# Editing an antibody against a PemK/MazF family toxin

The target is a type II toxin-antitoxin system PemK/MazF family toxin from Bacteroidota.

Target sequence: MALYQQGDIVAVLFPFTDISQSKKRPAIVISNDLVNQTGDYLLIQITSQVKTDHLSIAIDQSDFIGSPLPLRSFVRIHKIFLLNESLISNRVTSLKPVFLTSLTTQLQKLIS

Starting antibody Fv, numbered sequentially along each chain: VH: EVKLHQSGAELVNPGASVKISCKAPGYKFTSGLIEWVKQRPGHGLEWIGEIVPALGITNYNEKFKDKATFTADTSSNTAYMQLSSLTSDDSAVYYCAKRQGLYWGQGTTVTVSS VL: DIELTQSPSSMYASLGERVTITCKASQDVAYVANWFQQKPGKSPKTLIYHTDKLKDGVPSRFSGSGSGQDYSLIISSLEFEDMGIYYCLQESLGSNTFGGGTKLELK

A model of the two together, with the target as the first chain:
């Protein structure tokens, strides 16, 4: 069984150009078990910064299963990336299925 | 069953440094993080930090950032923790663990003498 | 940093008794809790990960639950082999933190 599931919000360790500020960052697992069983995960970026490019979806407190993230959070719907589980530190919370369905519908529009 | 194998006990003088090793047997060293944990007698467990062995990326507990230094050698499947400027407060058992605590090393006792 | 207050710090319980150990975080932030058992002279052993998932090979009398600031480890029917020290660990976006431990002794 995969360690993480679609809809999990995970903490990831990224290399930065500023190595002195190595911190965990939240991301959403958007891949399903077909991918996740390999130990690779398709993730999508979460940010607390407001952007004006219309490529952000707000995450409301009611969208979480469990505790919400500490800051107002937005999904950057074009910021999809692949990581192996070796760069994922831990799960921190998860999102409701209805939010995930809305998110995946919008992702499909970006490539159709 | 996967076991992490740590280096043996150390008896060291105050002010010295010590380097503890943690070897994963052959197959999953780079798959997941290695964490380091301190346990003093009568004082529970303390999380020191973690390292991504494949990339050398580290994340330290602020309390230990000036005390501990993590490295990893993927060619030998071995992670290292160096403890510097040793004092009696550093006398403890130190553990390595693979991601999410699924596998623990046997512990390395460090004793800082008089 | 998140501080974990683990309660009780020690307890006595009888065989067959239901035992509850709690872990309370200092802040209402997103995290998961892991639970460990440690026997004298031995390394810690994982019981529960991701708050409520039982590690393979751990007896089903152990369970975990919680959300927000409050997390629990439950032993449904205490057995002699369950004596030892129990620790919670929070994993969040910051540093990870252990609780102070709960020593469980036979009454």
């Amino acid at each position: 069984m995969a360690l993480y599931q679609q809809g999990d919000i995970v903490a990831v360790l990224f290399p930065f150009t500023d190595i002195s500020q190595s911190k965990k960052r939240p991301a959403i697992v958007i891949s399903n078990d077909l991918v996740n069983q390999t130990g690779d995960y398709l993730l999508i970026q979460i940010t607390s910064q407001v952007k004006t490019d219309h490529l952000s979806i707000a995450i409301d407190q009611s969208d979480f299963i469990g505790s919400p993230l500490p800051l107002r959070s937005f999904v950057r719907i074009h910021k999809i990336f692949l990581l192996n589980e070796s760069l994922i530190s831990n799960r921190v919370t998860s999102l409701k299925p209805v939010f995930l369905t809305s998110l995946t519908t919008q992702l499909q529009k970006l490539i159709s | 069953e996967v076991k992490l194998h740590q280096s043996g006990a150390e008896l060291v003088n105050p002010g010295a440094s010590v380097k503890i090793s943690c070897k994963a047997p052959g197959y999953k060293f780079t798959s997941g993080l290695i964490e380091w944990v301190k346990q003093r007698p009568g004082h529970g467990l303390e999380w020191i930090g973690e390292i991504v062995p494949a990339l050398g990326i580290t994340n330290y507990n602020e309390k230990f950032k000036d005390k501990a230094t993590f490295t990893a050698d993927t060619s030998s499947n071995t992670a290292y923790m160096q403890l510097s400027s040793l004092t009696s407060d550093d006398s403890a058992v130190y553990y390595c663990a693979k991601r999410q605590g699924l596998y623990w090393g046997q512990g390395t006792t460090v004793t800082v003498s008089s | 940093d998140i501080e974990l207050t683990q309660s009780p710090s020690s307890m006595y319980a009888s065989l067959g008794e239901r035992v509850t150990i709690t872990c309370k975080a200092s802040q209402d932030v997103a995290y998961v809790a892991n639970w460990f058992q440690q026997k004298p002279g031995k390394s810690p052993k994982t019981l529960i990960y991701h708050t409520d998932k039982l590690k393979d090979g751990v007896p089903s009398r152990f369970s975990g639950s919680g959300s927000g600031q409050d997390y629990s480890l439950i032993i449904s029917s205490l057995e002699f082999e369950d004596m030892g020290i129990y620790y919670c660990l929070q994993e969040s976006l910051g540093s990870n933190t252990f609780g102070g431990g709960t020593k469980l002794e036979l009454k």

All structures and binding outcomes here are computed predictions, not measurements.

## Trial 1: Light-chain V32D

Light-chain Val32, in CDR-L1, rests against target Arg91 and Val92. Changing it to aspartate is predicted to be beneficial, and this design becomes the current lead.

Asp32 gives up the Val92 contact but adds a salt bridge to Arg91. Pairing with that positive charge probably explains the gain, even though heavy-chain Glu50 loses its salt bridge to target Lys24.

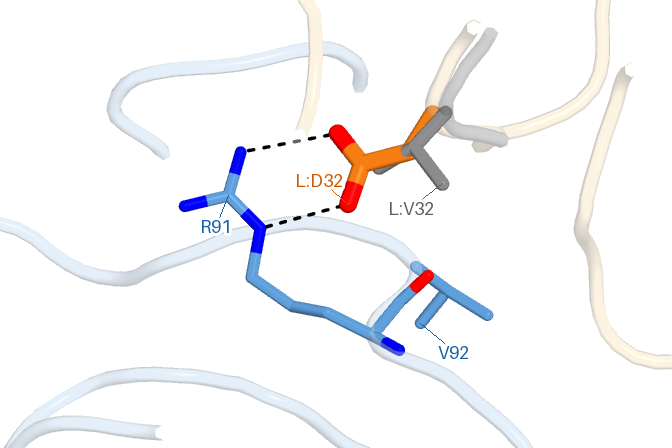
Light-chain V32D, with the old side chain in gray, the new one in orange, and target Arg91 and Val92 in blue. Each close-up shows one of several predicted models, with close polar atoms joined by dashes; some don't hold up in repeat predictions, and the text doesn't count them.

## Trial 2: Light-chain V29P and L93F

Light-chain Val29 only grazes target Ser67, while Leu93, in CDR-L3, sits on target Ala11, Pro26 and Val92. Substituting proline and phenylalanine, respectively, is predicted to be neutral, so neither is kept.

Pro29 meets target Pro68 and Pro70, and Phe93 additionally reaches target Lys24, Arg25 and Leu69. Losses elsewhere, including light-chain Asn96's hydrogen bond to Lys24, may offset the extra packing.

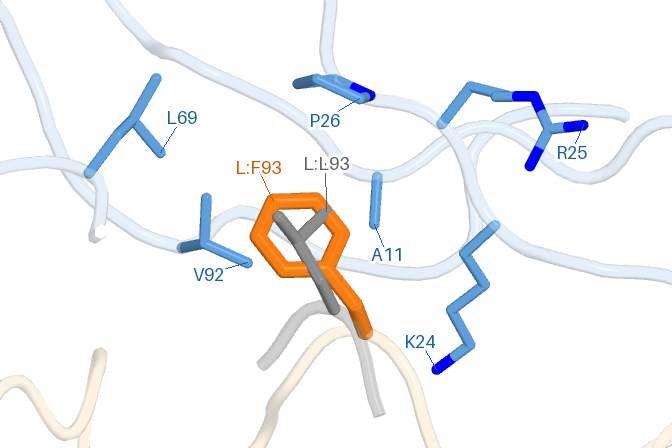
Light-chain L93F with target Ala11, Lys24, Arg25, Pro26, Leu69 and Val92.

## Trial 3: Light-chain A30P

Proline replaces light-chain Ala30, a CDR-L1 residue touching target Ser67, Leu69 and Thr93. The modelled interaction gets stronger, and the edit joins the current lead.

Pro30 keeps those neighbours and adds target Pro68 and Pro70. Its ring likely fits this target loop more fully than a methyl group does, and may also stiffen CDR-L1.

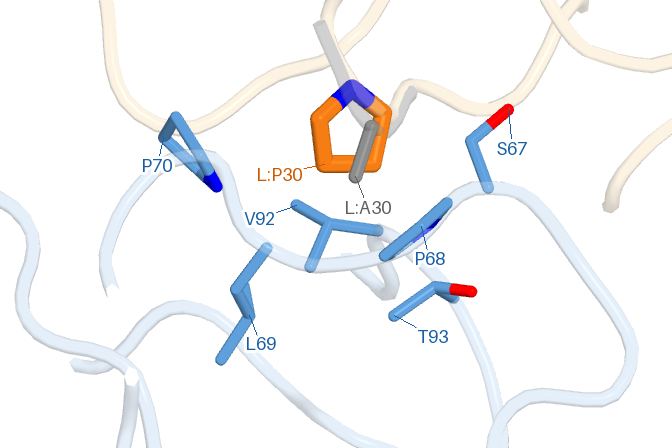
Light-chain A30P with target Ser67 through Pro70, Val92 and Thr93.

## Trial 4: Light-chain N96Y

Light-chain Asn96, in CDR-L3, hydrogen-bonds to target Lys24. With tyrosine there, the design is predicted to bind worse and is set aside.

Tyr96 bonds to target Ser89 instead. Heavy-chain Glu50 loses its own bond to Ser89, and light-chain Tyr31 loses its backbone pairing with target Val92, suggesting that the large ring disturbs an existing network.

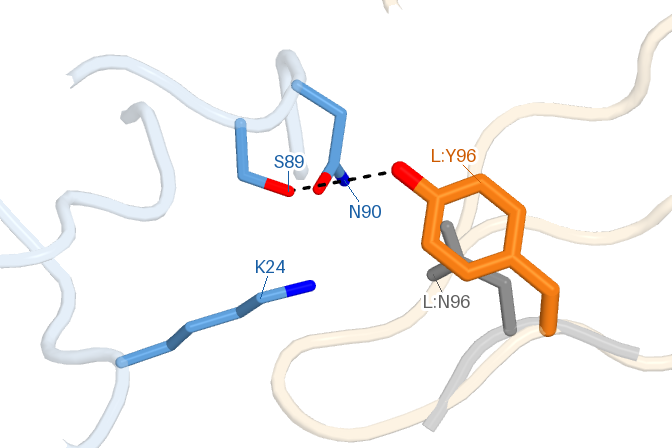
Light-chain N96Y with target Lys24, Ser89 and Asn90.

## Trial 5: Light-chain D32Y

Light-chain Asp32, the salt-bridge partner of target Arg91, becomes tyrosine. Predicted binding is far weaker, so aspartate stays.

The antibody cannot be placed reliably on the target, leaving its new contacts unknown. A bulky, uncharged ring may simply fit poorly beside Arg91.

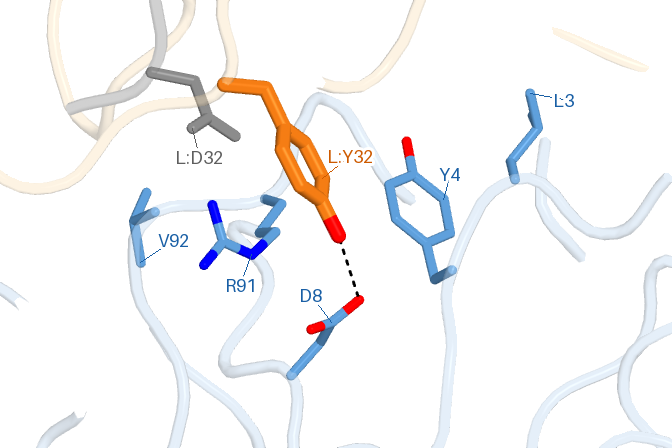
Light-chain D32Y with target Leu3, Tyr4, Asp8, Arg91 and Val92.

## Trial 6: Heavy-chain Q100S and light-chain D32T

Heavy-chain Gln100, which lies against target Asn90 from CDR-H3, shortens to serine. Light-chain Asp32, paired with target Arg91, becomes threonine. Predicted binding is about unchanged, and the current lead stands.

Ser100 makes little contact, but Thr32 hydrogen-bonds to Arg91's side chain and backbone. A small polar residue may therefore substitute for the charge, although the accompanying edit leaves this uncertain.

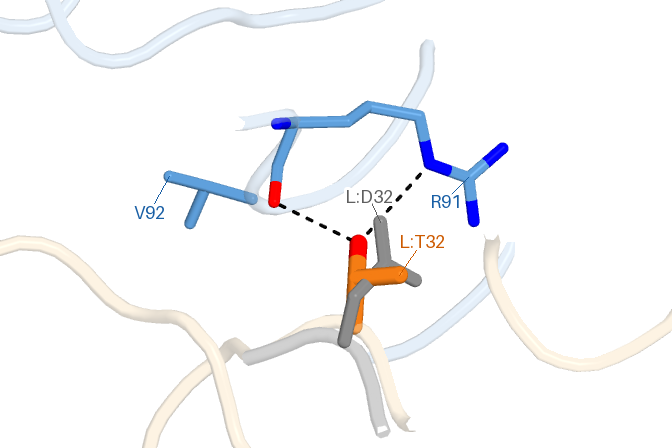
Light-chain D32T with target Arg91 and Val92.

## Trial 7: Heavy-chain G32S and light-chain E91M

Heavy-chain Gly32, in CDR-H1, skims target Glu85 and Ser86. Light-chain Glu91, in CDR-L3, holds target Asn90 through packing and a backbone hydrogen bond. Changing them to serine and methionine, respectively, is expected to enhance affinity, and both edits are carried forward.

Ser32 remains peripheral and Met91 keeps the same contacts, but heavy-chain Arg99 now engages target Leu3 and the backbone of Met1. Those contacts, or removing a charge from the interface, could explain the gain; neither edit can be credited alone.

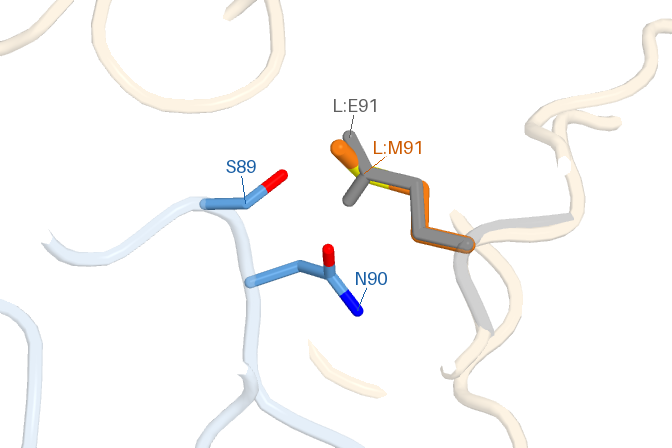
Light-chain E91M with target Ser89 and Asn90.

## Trial 8: Heavy-chain R99F

Besides contacting target Met1 and Leu3, heavy-chain Arg99 in CDR-H3 forms a salt bridge with target Glu85. Phenylalanine here is predicted to be deleterious and is not adopted.

Phe99 finds no consistent partner on the target. The position seems to depend on arginine's reach, charge and hydrogen-bond donors.

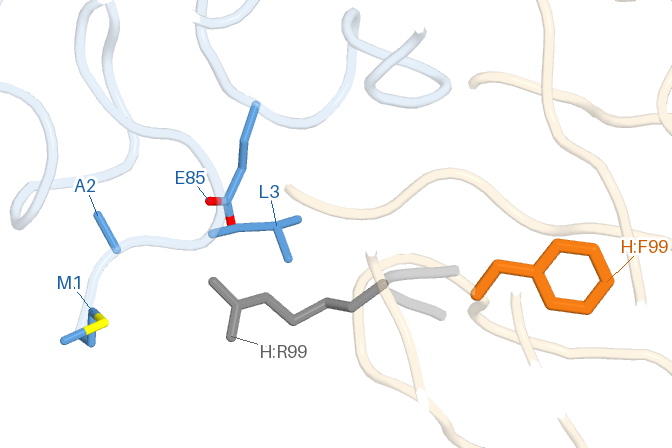
Heavy-chain R99F with target Met1, Ala2, Leu3 and Glu85.

## Trial 9: Heavy-chain S32R and L33N

In CDR-H1, heavy-chain Ser32 brushes target Ser86, and neighbouring Leu33 leans on target Ser89. They become arginine and asparagine. The modelled interaction gets much weaker, and both edits are dropped.

Arg32 forms a salt bridge with target Glu85, while heavy-chain Arg99 loses its bonds to Glu85 and target Met1. Asn33 hardly reaches the target. Competition between the arginines, lost leucine packing, or both may be responsible.

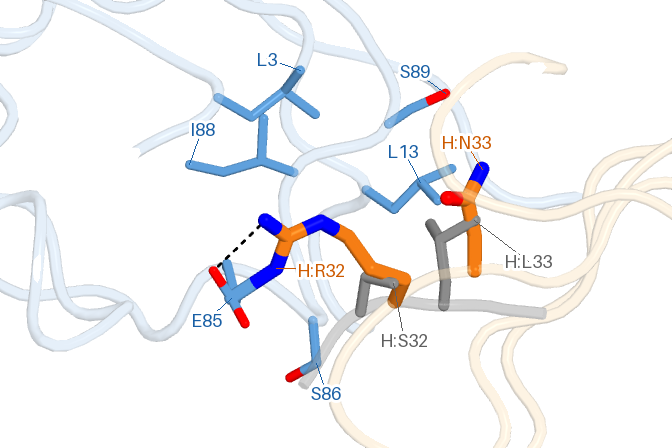
Heavy-chain S32R and L33N with target Leu3, Leu13, Glu85, Ser86, Ile88 and Ser89.

## Trial 10: Heavy-chain L33F

Heavy-chain Leu33, touching target Ser89, now changes alone to phenylalanine. This is expected to reduce affinity, so leucine remains.

The ring contacts target Leu13, Leu87, Ile88 and Ser89, but heavy-chain Glu50 loses both its Leu13 packing and its Ser89 hydrogen bond. The larger side chain apparently gains contacts at a neighbour's expense.

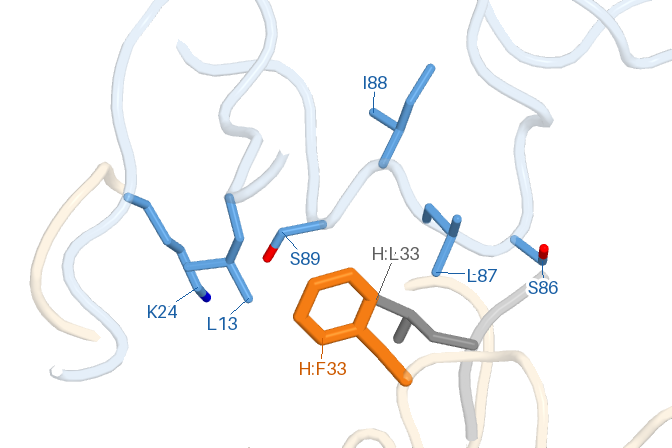
Heavy-chain L33F with target Leu13, Lys24 and Ser86 through Ser89.

## Trial 11: Heavy-chain N59E and Q100S

Heavy-chain Asn59, in CDR-H2, touches target Leu13. In the current lead, heavy-chain Gln100 hydrogen-bonds to target Tyr4 and rests on Asn90. With glutamate and serine in their places, predicted binding is weaker, and neither is retained.

Glu59 lies against target Lys24 without a salt bridge, Ser100 loses the Tyr4 bond, and light-chain Ser92 loses its backbone bond to Lys24. Q100S was part of a neutral pair earlier, which hints at Glu59 as the cause, but the backgrounds differ.

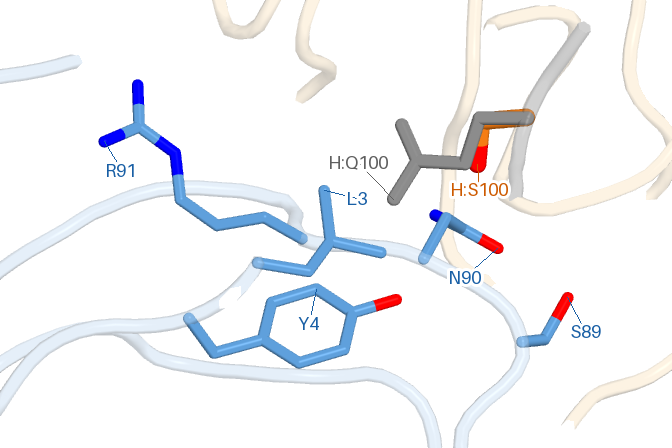
Heavy-chain Q100S with target Leu3, Tyr4, Ser89, Asn90 and Arg91.

## Trial 12: Light-chain L93Q

Glutamine replaces light-chain Leu93, which nestles among target Ala11, Lys24, Pro26 and Val92. The variant is predicted to bind worse, leaving the current lead unchanged.

Gln93 hydrogen-bonds to the Lys24 backbone but no longer touches Ala11 or Val92, and light-chain Asn96 loses its Lys24 bond. This patch probably prefers a hydrophobic side chain, consistent with phenylalanine being tolerated in trial 2.

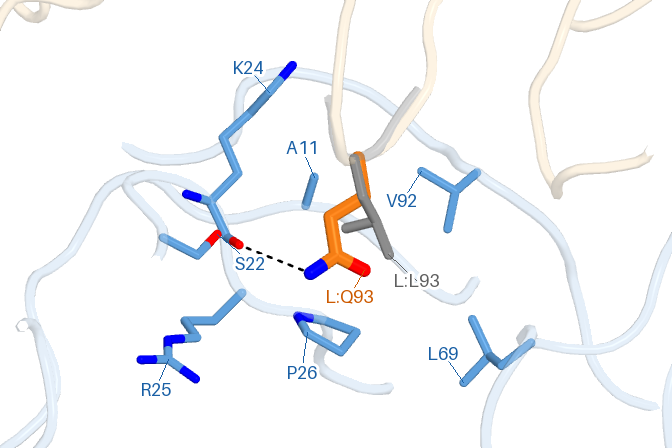
Light-chain L93Q with target residues including Ala11, Lys24, Pro26 and Val92.

## Trial 13: Light-chain Y31I

Light-chain Tyr31, in CDR-L1, makes a backbone-to-backbone hydrogen bond with target Val92. Isoleucine here is predicted to be beneficial and enters the current lead.

Ile31 keeps that bond and adds no contact, while light-chain Met91 loses its backbone bond to target Asn90. The contacts do not explain the improvement.

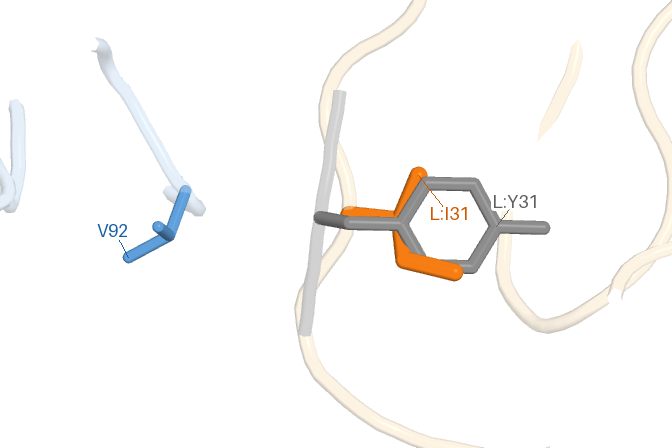
Light-chain Y31I with target Val92.

## Trial 14: Light-chain N96Y

Light-chain Asn96, still bonded to target Lys24, changes to tyrosine in the updated current lead. The modelled interaction again gets weaker, and asparagine stays.

This time Tyr96 bonds to target Asn90 and the backbone of Ser89. As before, position 96 lets go of Lys24 and heavy-chain Glu50 loses its Ser89 bond, supporting the idea that tyrosine disrupts this polar network.

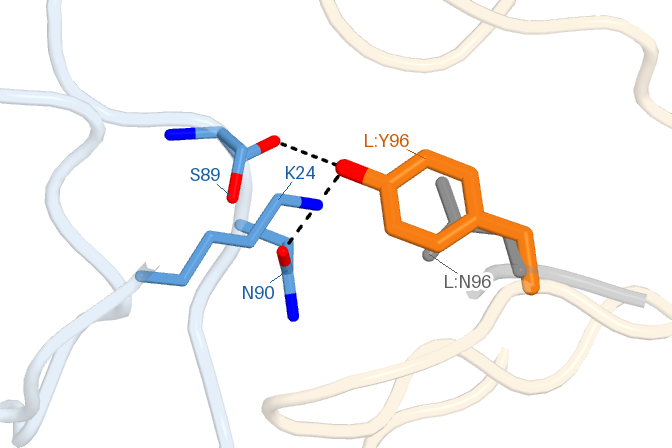
Light-chain N96Y with target Lys24, Ser89 and Asn90.

## Trial 15: Heavy-chain S31K

Heavy-chain Ser31, in CDR-H1, has only glancing contact with target Asn84 and Ser86. Lysine here is predicted to be neutral and is not kept.

Lys31 is just as loosely engaged and forms no salt bridge, so its charge probably contributes little.

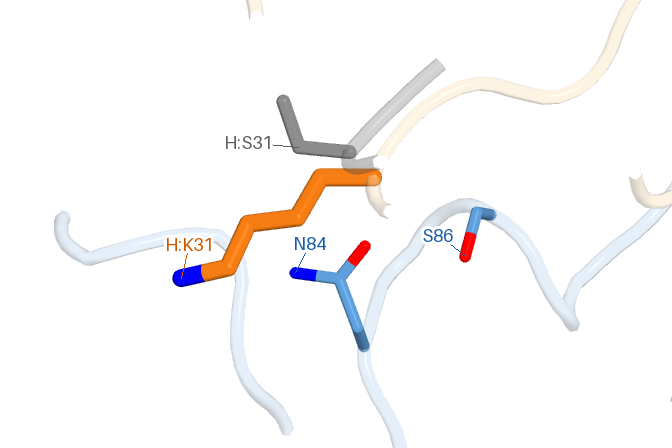
Heavy-chain S31K with target Asn84 and Ser86.

## The final design

The best design comes from trial 13, combining heavy-chain G32S with light-chain A30P, Y31I, V32D and E91M. It is predicted to bind far better than the starting antibody, with a confidently modelled interface.

Final sequence: VH: EVKLHQSGAELVNPGASVKISCKAPGYKFTSSLIEWVKQRPGHGLEWIGEIVPALGITNYNEKFKDKATFTADTSSNTAYMQLSSLTSDDSAVYYCAKRQGLYWGQGTTVTVSS VL: DIELTQSPSSMYASLGERVTITCKASQDVPIDANWFQQKPGKSPKTLIYHTDKLKDGVPSRFSGSGSGQDYSLIISSLEFEDMGIYYCLQMSLGSNTFGGGTKLELK

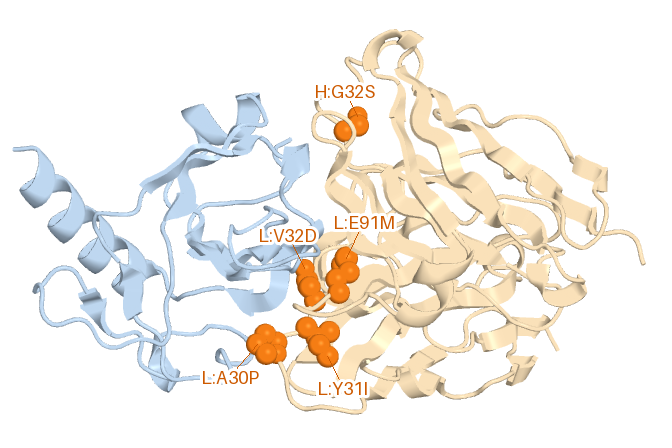
The final complex, with the target in pale blue, the antibody in pale orange, and side chains that differ from the start as orange spheres.

## What this target wants from a binder

On the light chain, the predictions favor proline at 30 against the target's Ser67–Pro70 loop, isoleucine at 31 with its backbone bonded to target Val92, and a small polar residue at 32, with aspartate the best-supported partner for target Arg91. They also favor a hydrophobic residue at 93 against target Ala11, Pro26 and Val92, and asparagine at 96 for target Lys24.

On the heavy chain, they favor arginine at 99 for target Met1, Leu3 and Glu85, a medium-sized hydrophobic residue such as leucine at 33, and an undisturbed Glu50 against target Leu13 and Ser89. Heavy-chain Ser32 and light-chain Met91 are supported only as a pair.

The predictions disfavor tyrosine at light-chain 32 and 96, phenylalanine at heavy-chain 33 and 99, and glutamine at light-chain 93, as well as the heavy-chain pairs S32R with L33N and N59E with Q100S. New contacts tend not to improve predicted binding when they displace established ones.